Engineer: How does this starting nanobody sit on its target, a PspA-associated domain-containing protein from Actinomycetes?

Target: MIVRILGEGQWRIDDAVRAELNSLDDEVEAAVRADDSERLGVALSRLHDRVRAIGAELPLDELADSDLILPETDASLAEVRALLSESGEGLIPD

Nanobody: QVQLQESGGGLVQAGGSLRLSCAVSGSDGRIIITDWYRQAPGKQRELVASLYGIGNTRYADSVKGRFTITRDNAKNTVYLQMNSLKPEDTAVYYCHAAELPPGRPRSSRDYWGQGTQVTVSS

Folding the sequences together gives this model.
């Protein structure tokens, strides 16, 4: 799968590690739900560090559709909420 | 389908200014990133400026303080104001957008403009 970190780039990641990335992403969502900026910063750092460690970075001249978009490491609660919000999802998440 | 239409490129003397425009049409989702990239002959494409999230901006170090990315939501258009231009800024400039289609968040479709030439003469 292709994972993009906003403001940074894209990584190709083996689908076999999807469950681990989902677990790290769940911590990001939990920090946002708790309105906890320090917890958010820690969760984003862990998620990004894992993506960079296991991913193969795509060259900028080979950009592709992203299967997953992640906030940048220094993203605020408001920025992350904006990313997690979808125009087509409505008010109730799945 | 999202289409990106660039304009505003051209020839300018060093120290001059240009404003690039990127008109975005055909989106039925949410545009969460609008970027400007550039590619000089024989070089890799590089990020110049990014407008993302709720209005966050990011710039390449080589253009900080000289270039400004802005958005006009009413016109669905992103601008790159380029001031104090240098011969090193000579490149083809590409608009890029990432769209979140309706549905679950975080997957995107990426779109590119055709490119517009900027040439800065000394």
């Amino acid at each position: 799968m292709i994972v993009r970190i906003l403001g940074e780039g894209q990584w190709r990641i083996d689908d076999a590690v999807r469950a681990e990335l989902n677990s790290l992403d769940d911590e990001v969502e939990a920090a946002v739900r708790a309105d906890d900026s320090e917890r958010l910063g820690v969760a984003l750092s862990r998620l990004h560090d894992r993506v960079r460690a296991i991913g193969a970075e795509l060259p900028l001249d080979e950009l592709a559709d992203s299967d997953l978009i992640l906030p940048e490491t220094d993203a605020s609660l408001a920025e992350v909420r904006a990313l997690l919000s979808e125009s087509g999802e409505g008010l109730i998440p799945d | 389908q999202v289409q990106l239409q660039e304009s505003g490129g051209g020839l300018v003397q060093a120290g001059g200014s240009l404003r690039l425009s990127c008109a975005v049409s055909g989106s039925d989702g949410r545009i969460i990133i609008t970027d400007w990239y550039r590619q000089a002959p024989g070089k890799q494409r590089e990020l110049v400026a990014s407008l993302y999230g709720i209005g966050n901006t990011r710039y390449a170090d080589s253009v900080k303080g000289r270039f400004t990315i802005t958005r006009d939501n009413a016109k669905n258009t992103v601008y790159l104001q380029m001031n104090s231009l240098k011969p090193e800024d000579t490149a083809v400039y590409y608009c890029h957008a990432a769209e979140l289609p309706p549905g679950r968040p975080r997957s995107s479709r990426d779109y590119w403009g055709q490119g517009t030439q900027v040439t800065v003469s000394s």

Analyst: All structures and binding effects here are computed, not measured. Numbering runs sequentially along each chain. CDR3 pairs its backbone with target Ser66 and Ile69, CDR2 meets target Glu72 and Glu79, and CDR1 rests against target Leu6.

Engineer: What does P101I/R109D/D110Y do?

Analyst: It ranks worse, with no reliable pose. Binder Asp110 had a salt bridge to target Arg4 that tyrosine cannot make, and the new Asp109 may repel target Asp65.

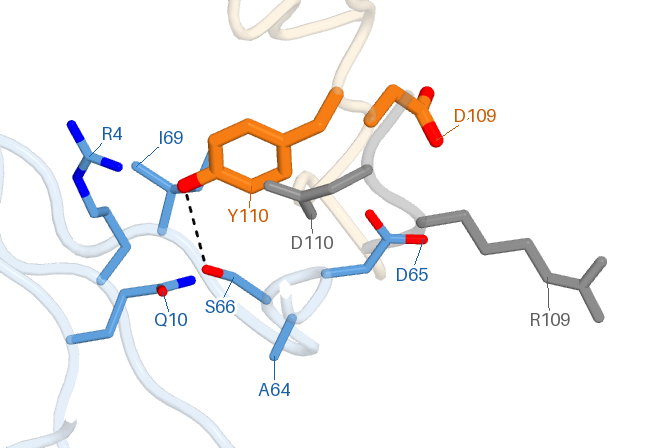
D110Y and R109D near target Arg4 and Asp65, with old side chains gray, new ones orange and target residues blue. In every panel, a dashed line is a polar contact in that particular model; only those that persist from model to model count as bonds in the text.

Engineer: And N56S/S108I/D110A?

Analyst: Predicted binding is reduced, and the pose is uncertain. Alanine cannot bridge to target Arg4, and isoleucine may crowd the backbone pairing with target Ser66.

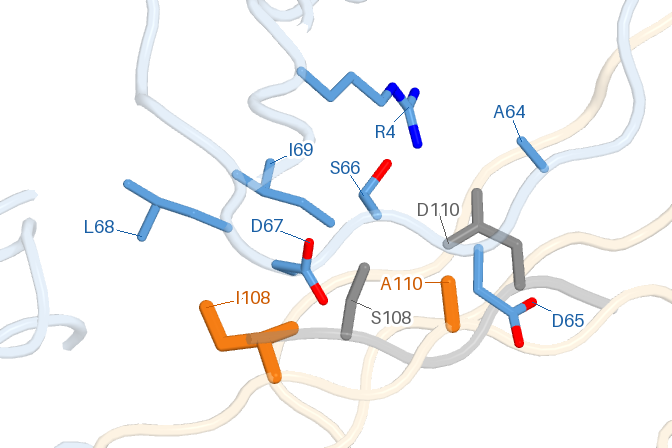
S108I and D110A near target Arg4 and Ser66.

Engineer: What about I54P/R58K/R106N?

Analyst: This is expected to be a weaker binder. It cannot be placed confidently, but losing binder Arg106's salt bridge to target Asp25 and its leucine contacts may contribute.

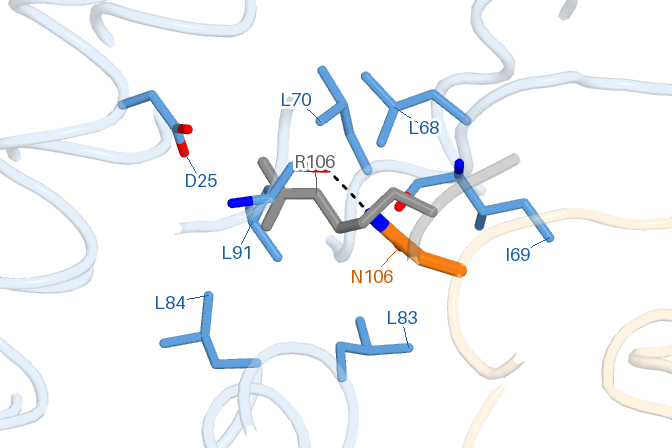
R106N near target Asp25, Leu68 and Leu84.

Engineer: How does Y52H/N56Y/G103S fare?

Analyst: It ranks worse. Binder Tyr52 and Asn56 had hydrogen bonds to target Glu72 and Glu79, but without a dependable new pose the cause is unclear.

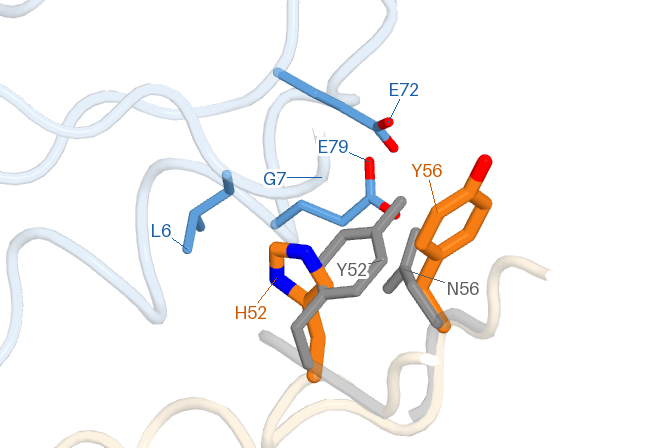
Y52H and N56Y laid onto the earlier pose, near target Glu72 and Glu79.

Engineer: And Y52F/G53I/N56R?

Analyst: Predicted binding is improved, making this the baseline. Binder Arg56 replaces a hydrogen bond with salt bridges to target Glu72, Asp74 and Glu79, a plausible charge match. Ile53 adds packing against target Ala82, while Phe52 keeps a ring against target Leu6. No edit can be credited alone.

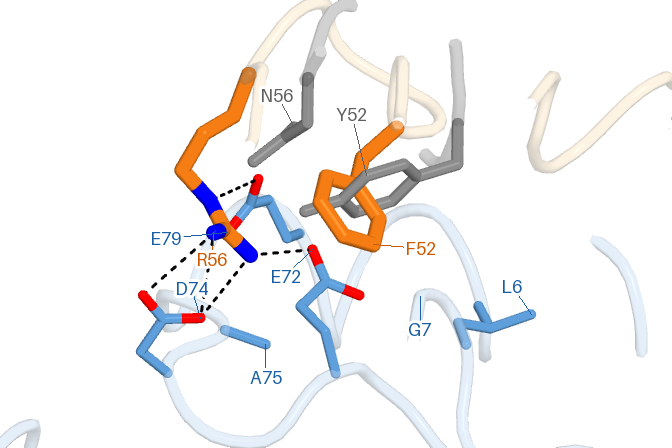
N56R and Y52F near target Leu6, Glu72, Asp74 and Glu79.

Engineer: What does D28T/I32V/I54L do?

Analyst: It ranks better and is carried forward. Binder Leu54 reaches target Ala82, and Ile53 gains target Glu79 and Leu83, suggesting a snugger fit against that helix. The smaller Val32 keeps only target Leu83, while binder Thr28 makes no lasting contact.

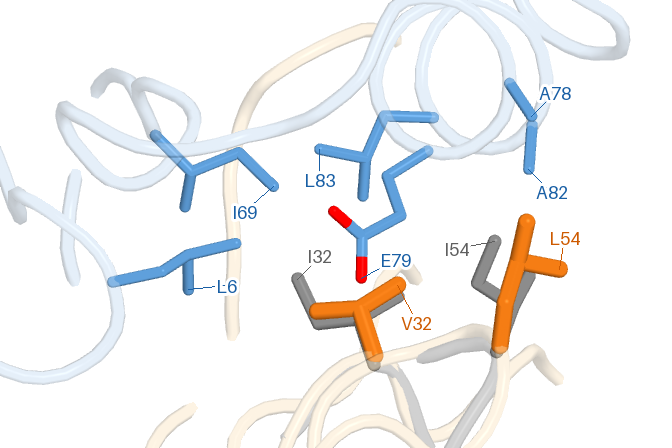
I54L and I32V near target Ala78, Ala82 and Leu83.

Engineer: How about F52S/R56Y/R106G?

Analyst: It is predicted to be very damaging, and no reliable pose emerges. It removes the ring beside target Leu6, the charge facing the acidic patch and the side chain against target Leu68; any could matter.

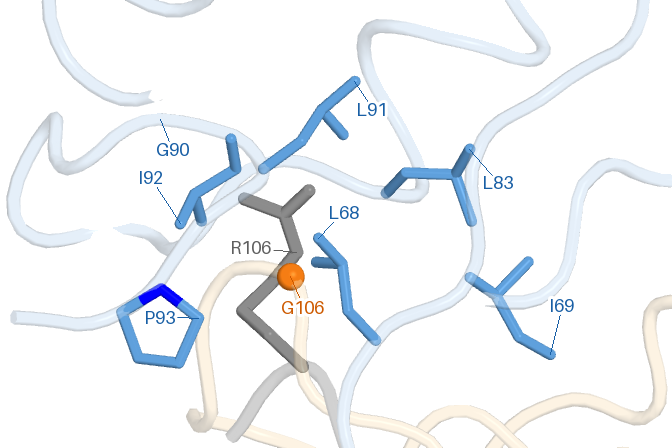
R106G near target Leu68, Ile69 and Leu91.

Engineer: And F52V/R56Q/R109D?

Analyst: Predicted binding is greatly reduced. Binder Val52 touches target Leu6 but no longer Gly7 or Glu72. Neutral Gln56 loses the binder's salt bridges there, and Asp109 puts negative charge beside target Asp65. Both packing and charge matching probably suffer.

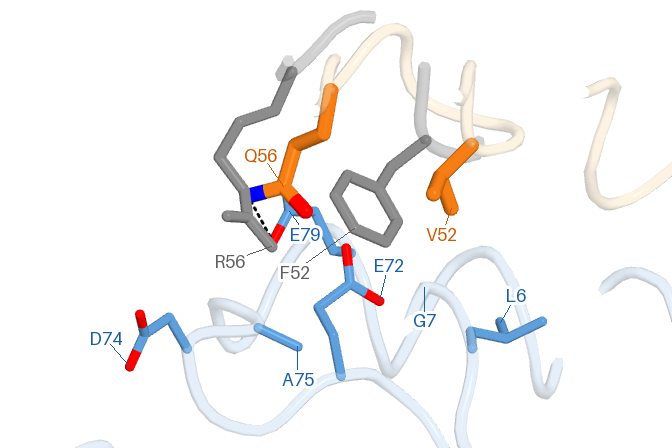
R56Q and F52V near target Leu6, Glu72 and Glu79.

Engineer: What happens with F52V/I53L/R106G?

Analyst: It ranks far worse, with no trustworthy pose. Binder Arg56 remains, so its charge apparently cannot offset smaller side chains at 52 and 106 and a reshaped one at 53.

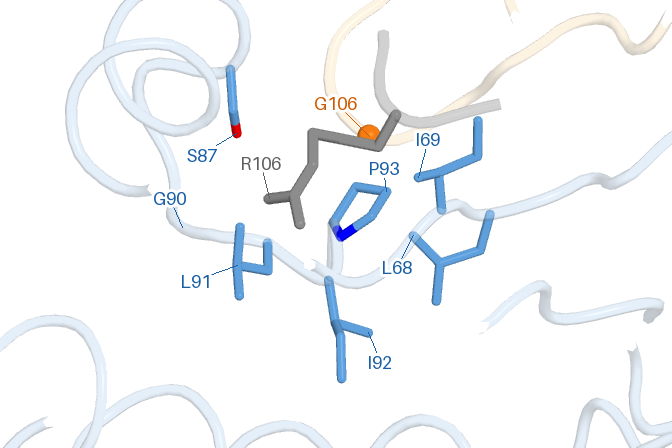
R106G near target Leu68, Ile69 and Ser87.

Engineer: And reverting with F52Y/I53G/R56N?

Analyst: That is expected to be a much weaker binder. Binder Tyr52 packs as phenylalanine does, but Gly53 loses the target helix and Asn56 offers only a hydrogen bond to target Glu72. Those losses seem the likelier causes.

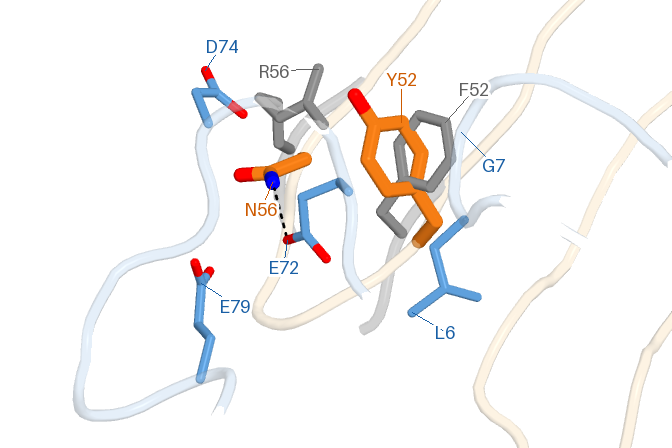
R56N and F52Y near target Glu72 and Glu79, with the old binder laid onto the new pose.

Engineer: What about A98V/P101I/S108A?

Analyst: This is predicted to be advantageous and becomes the baseline. Binder Val98 packs against target Arg4, Ile101 grazes target Asp65, and Arg109 gains a salt bridge to that aspartate. Ala108 keeps the backbone bond to target Ser66, which needs no side-chain hydroxyl.

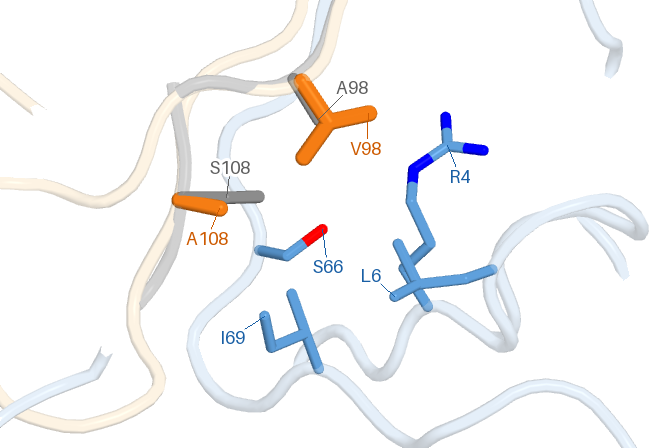
S108A and A98V near target Arg4 and Ser66.

Engineer: How does F52K/R56A/D110W fare?

Analyst: Predicted binding is sharply reduced, leaving no dependable pose. The binder gives up its ring against target Leu6 and the charges pairing with target Glu72, Glu79 and Arg4, though their shares cannot be separated.

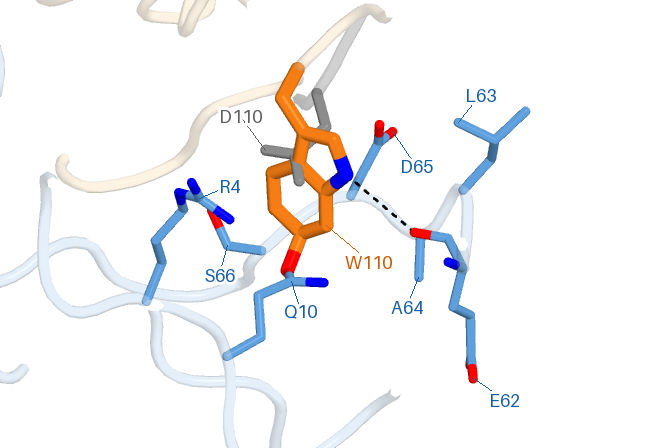
D110W near target Arg4 and Asp65.

Engineer: And I33E/R58K/D110T?

Analyst: It ranks far better and is the new baseline. Binder Glu33 trades packing on target Leu6 for a hydrogen bond to Gly7's backbone. Lys58 bridges to target Glu72 as well as Asp74. Thr110 loses the salt bridge to target Arg4, but binder Arg104 now pairs with target Asp65 and Asp67. Removing a negative charge may help CDR3 settle against this acidic loop.

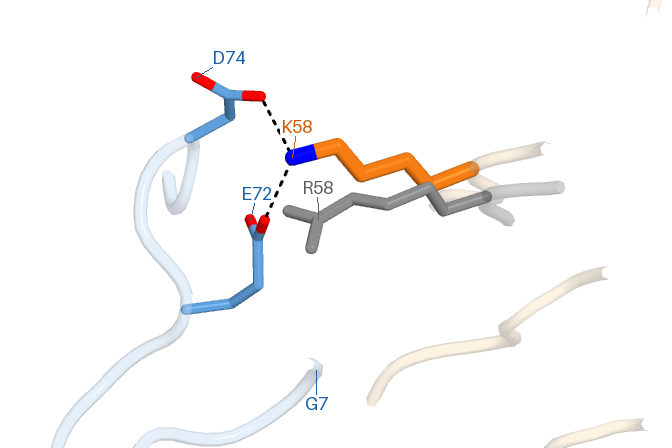
R58K near target Gly7, Glu72 and Asp74.

Engineer: What does F52L/R104Y/S107H do?

Analyst: The variant is expected to be a much weaker binder. Binder Tyr104 loses the salt bridges to target Asp65 and Asp67, a likely cost. Binder Leu52 and His107 keep their predecessors' contacts, but the pose shifts, which blurs the explanation.

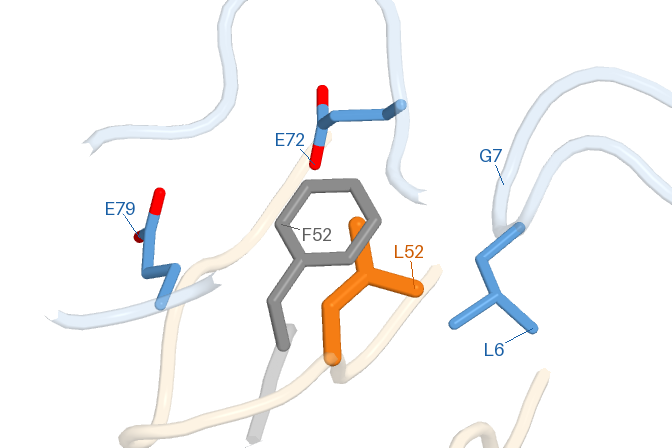
F52L near target Leu6, Gly7 and Glu72.

Engineer: How about R56G/R104M/R106L?

Analyst: It ranks worse. Binder positions 56, 58 and 104 all lose their salt bridges. Leu106 keeps the backbone bond to target Ile69 and packs among the target's hydrophobic residues, so lost charge pairing seems the likelier cause.

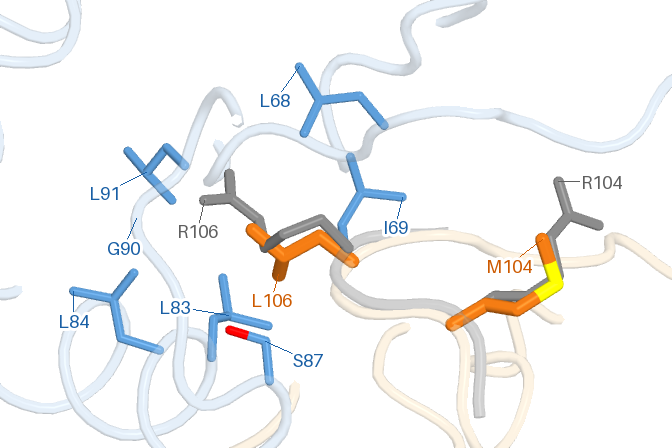
R106L and R104M with target Leu68, Ile69 and Leu91.

Engineer: And I101R/R106Y/R109D?

Analyst: It is predicted to be very damaging. Binder Arg101 gains a salt bridge to target Asp65, but Asp109 brings like charge to the same residue, and binder Arg104 loses its bridges. Tyr106 also gives up target Leu84. These costs probably outweigh the new pairing.

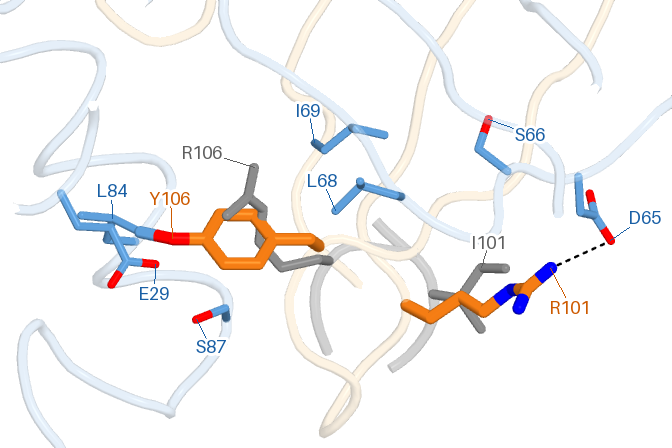
R106Y and I101R near target Asp65, Leu68 and Ile69.

Engineer: Which design ranks best overall?

Analyst: The one carrying D28T/I32V/I33E/Y52F/G53I/I54L/N56R/R58K/A98V/P101I/S108A/D110T, which ranks far better than the start and has a confidently predicted interface.

Its sequence: QVQLQESGGGLVQAGGSLRLSCAVSGSTGRIVETDWYRQAPGKQRELVASLFILGRTKYADSVKGRFTITRDNAKNTVYLQMNSLKPEDTAVYYCHAVELIPGRPRSARTYWGQGTQVTVSS

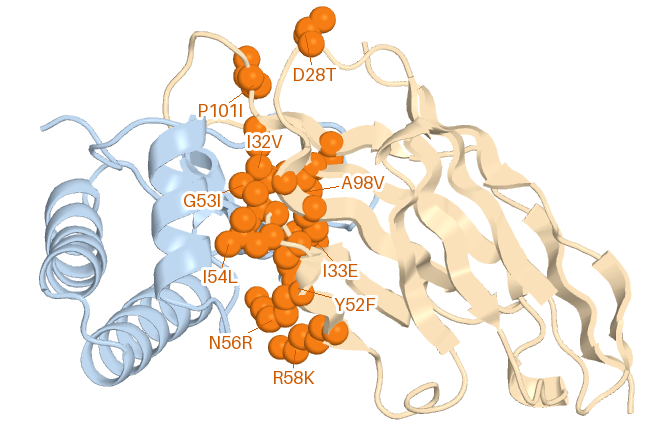
The final complex, with the target pale blue, the binder pale orange and side chains changed from the start as orange spheres.

Engineer: What does this target want from a binder?

Analyst: The predictions favor positive charge at two acidic patches: binder Arg56 and Lys58 facing target Glu72, Asp74 and Glu79, and binder Arg104 and Arg109 facing target Asp65 and Asp67. They also favor an aromatic ring at binder position 52, aliphatic side chains at 53 and 54 against the helix around target Ala82, and backbone pairing from binder 106 and 108 to target Ile69 and Ser66, with a long side chain at 106 and a small one at 108.

They disfavor variants with aspartate at 109, glycine at 106, no ring at 52, or neutral replacements for Arg56 or Arg104. Because the edits always come in groups, each of these preferences remains an inference.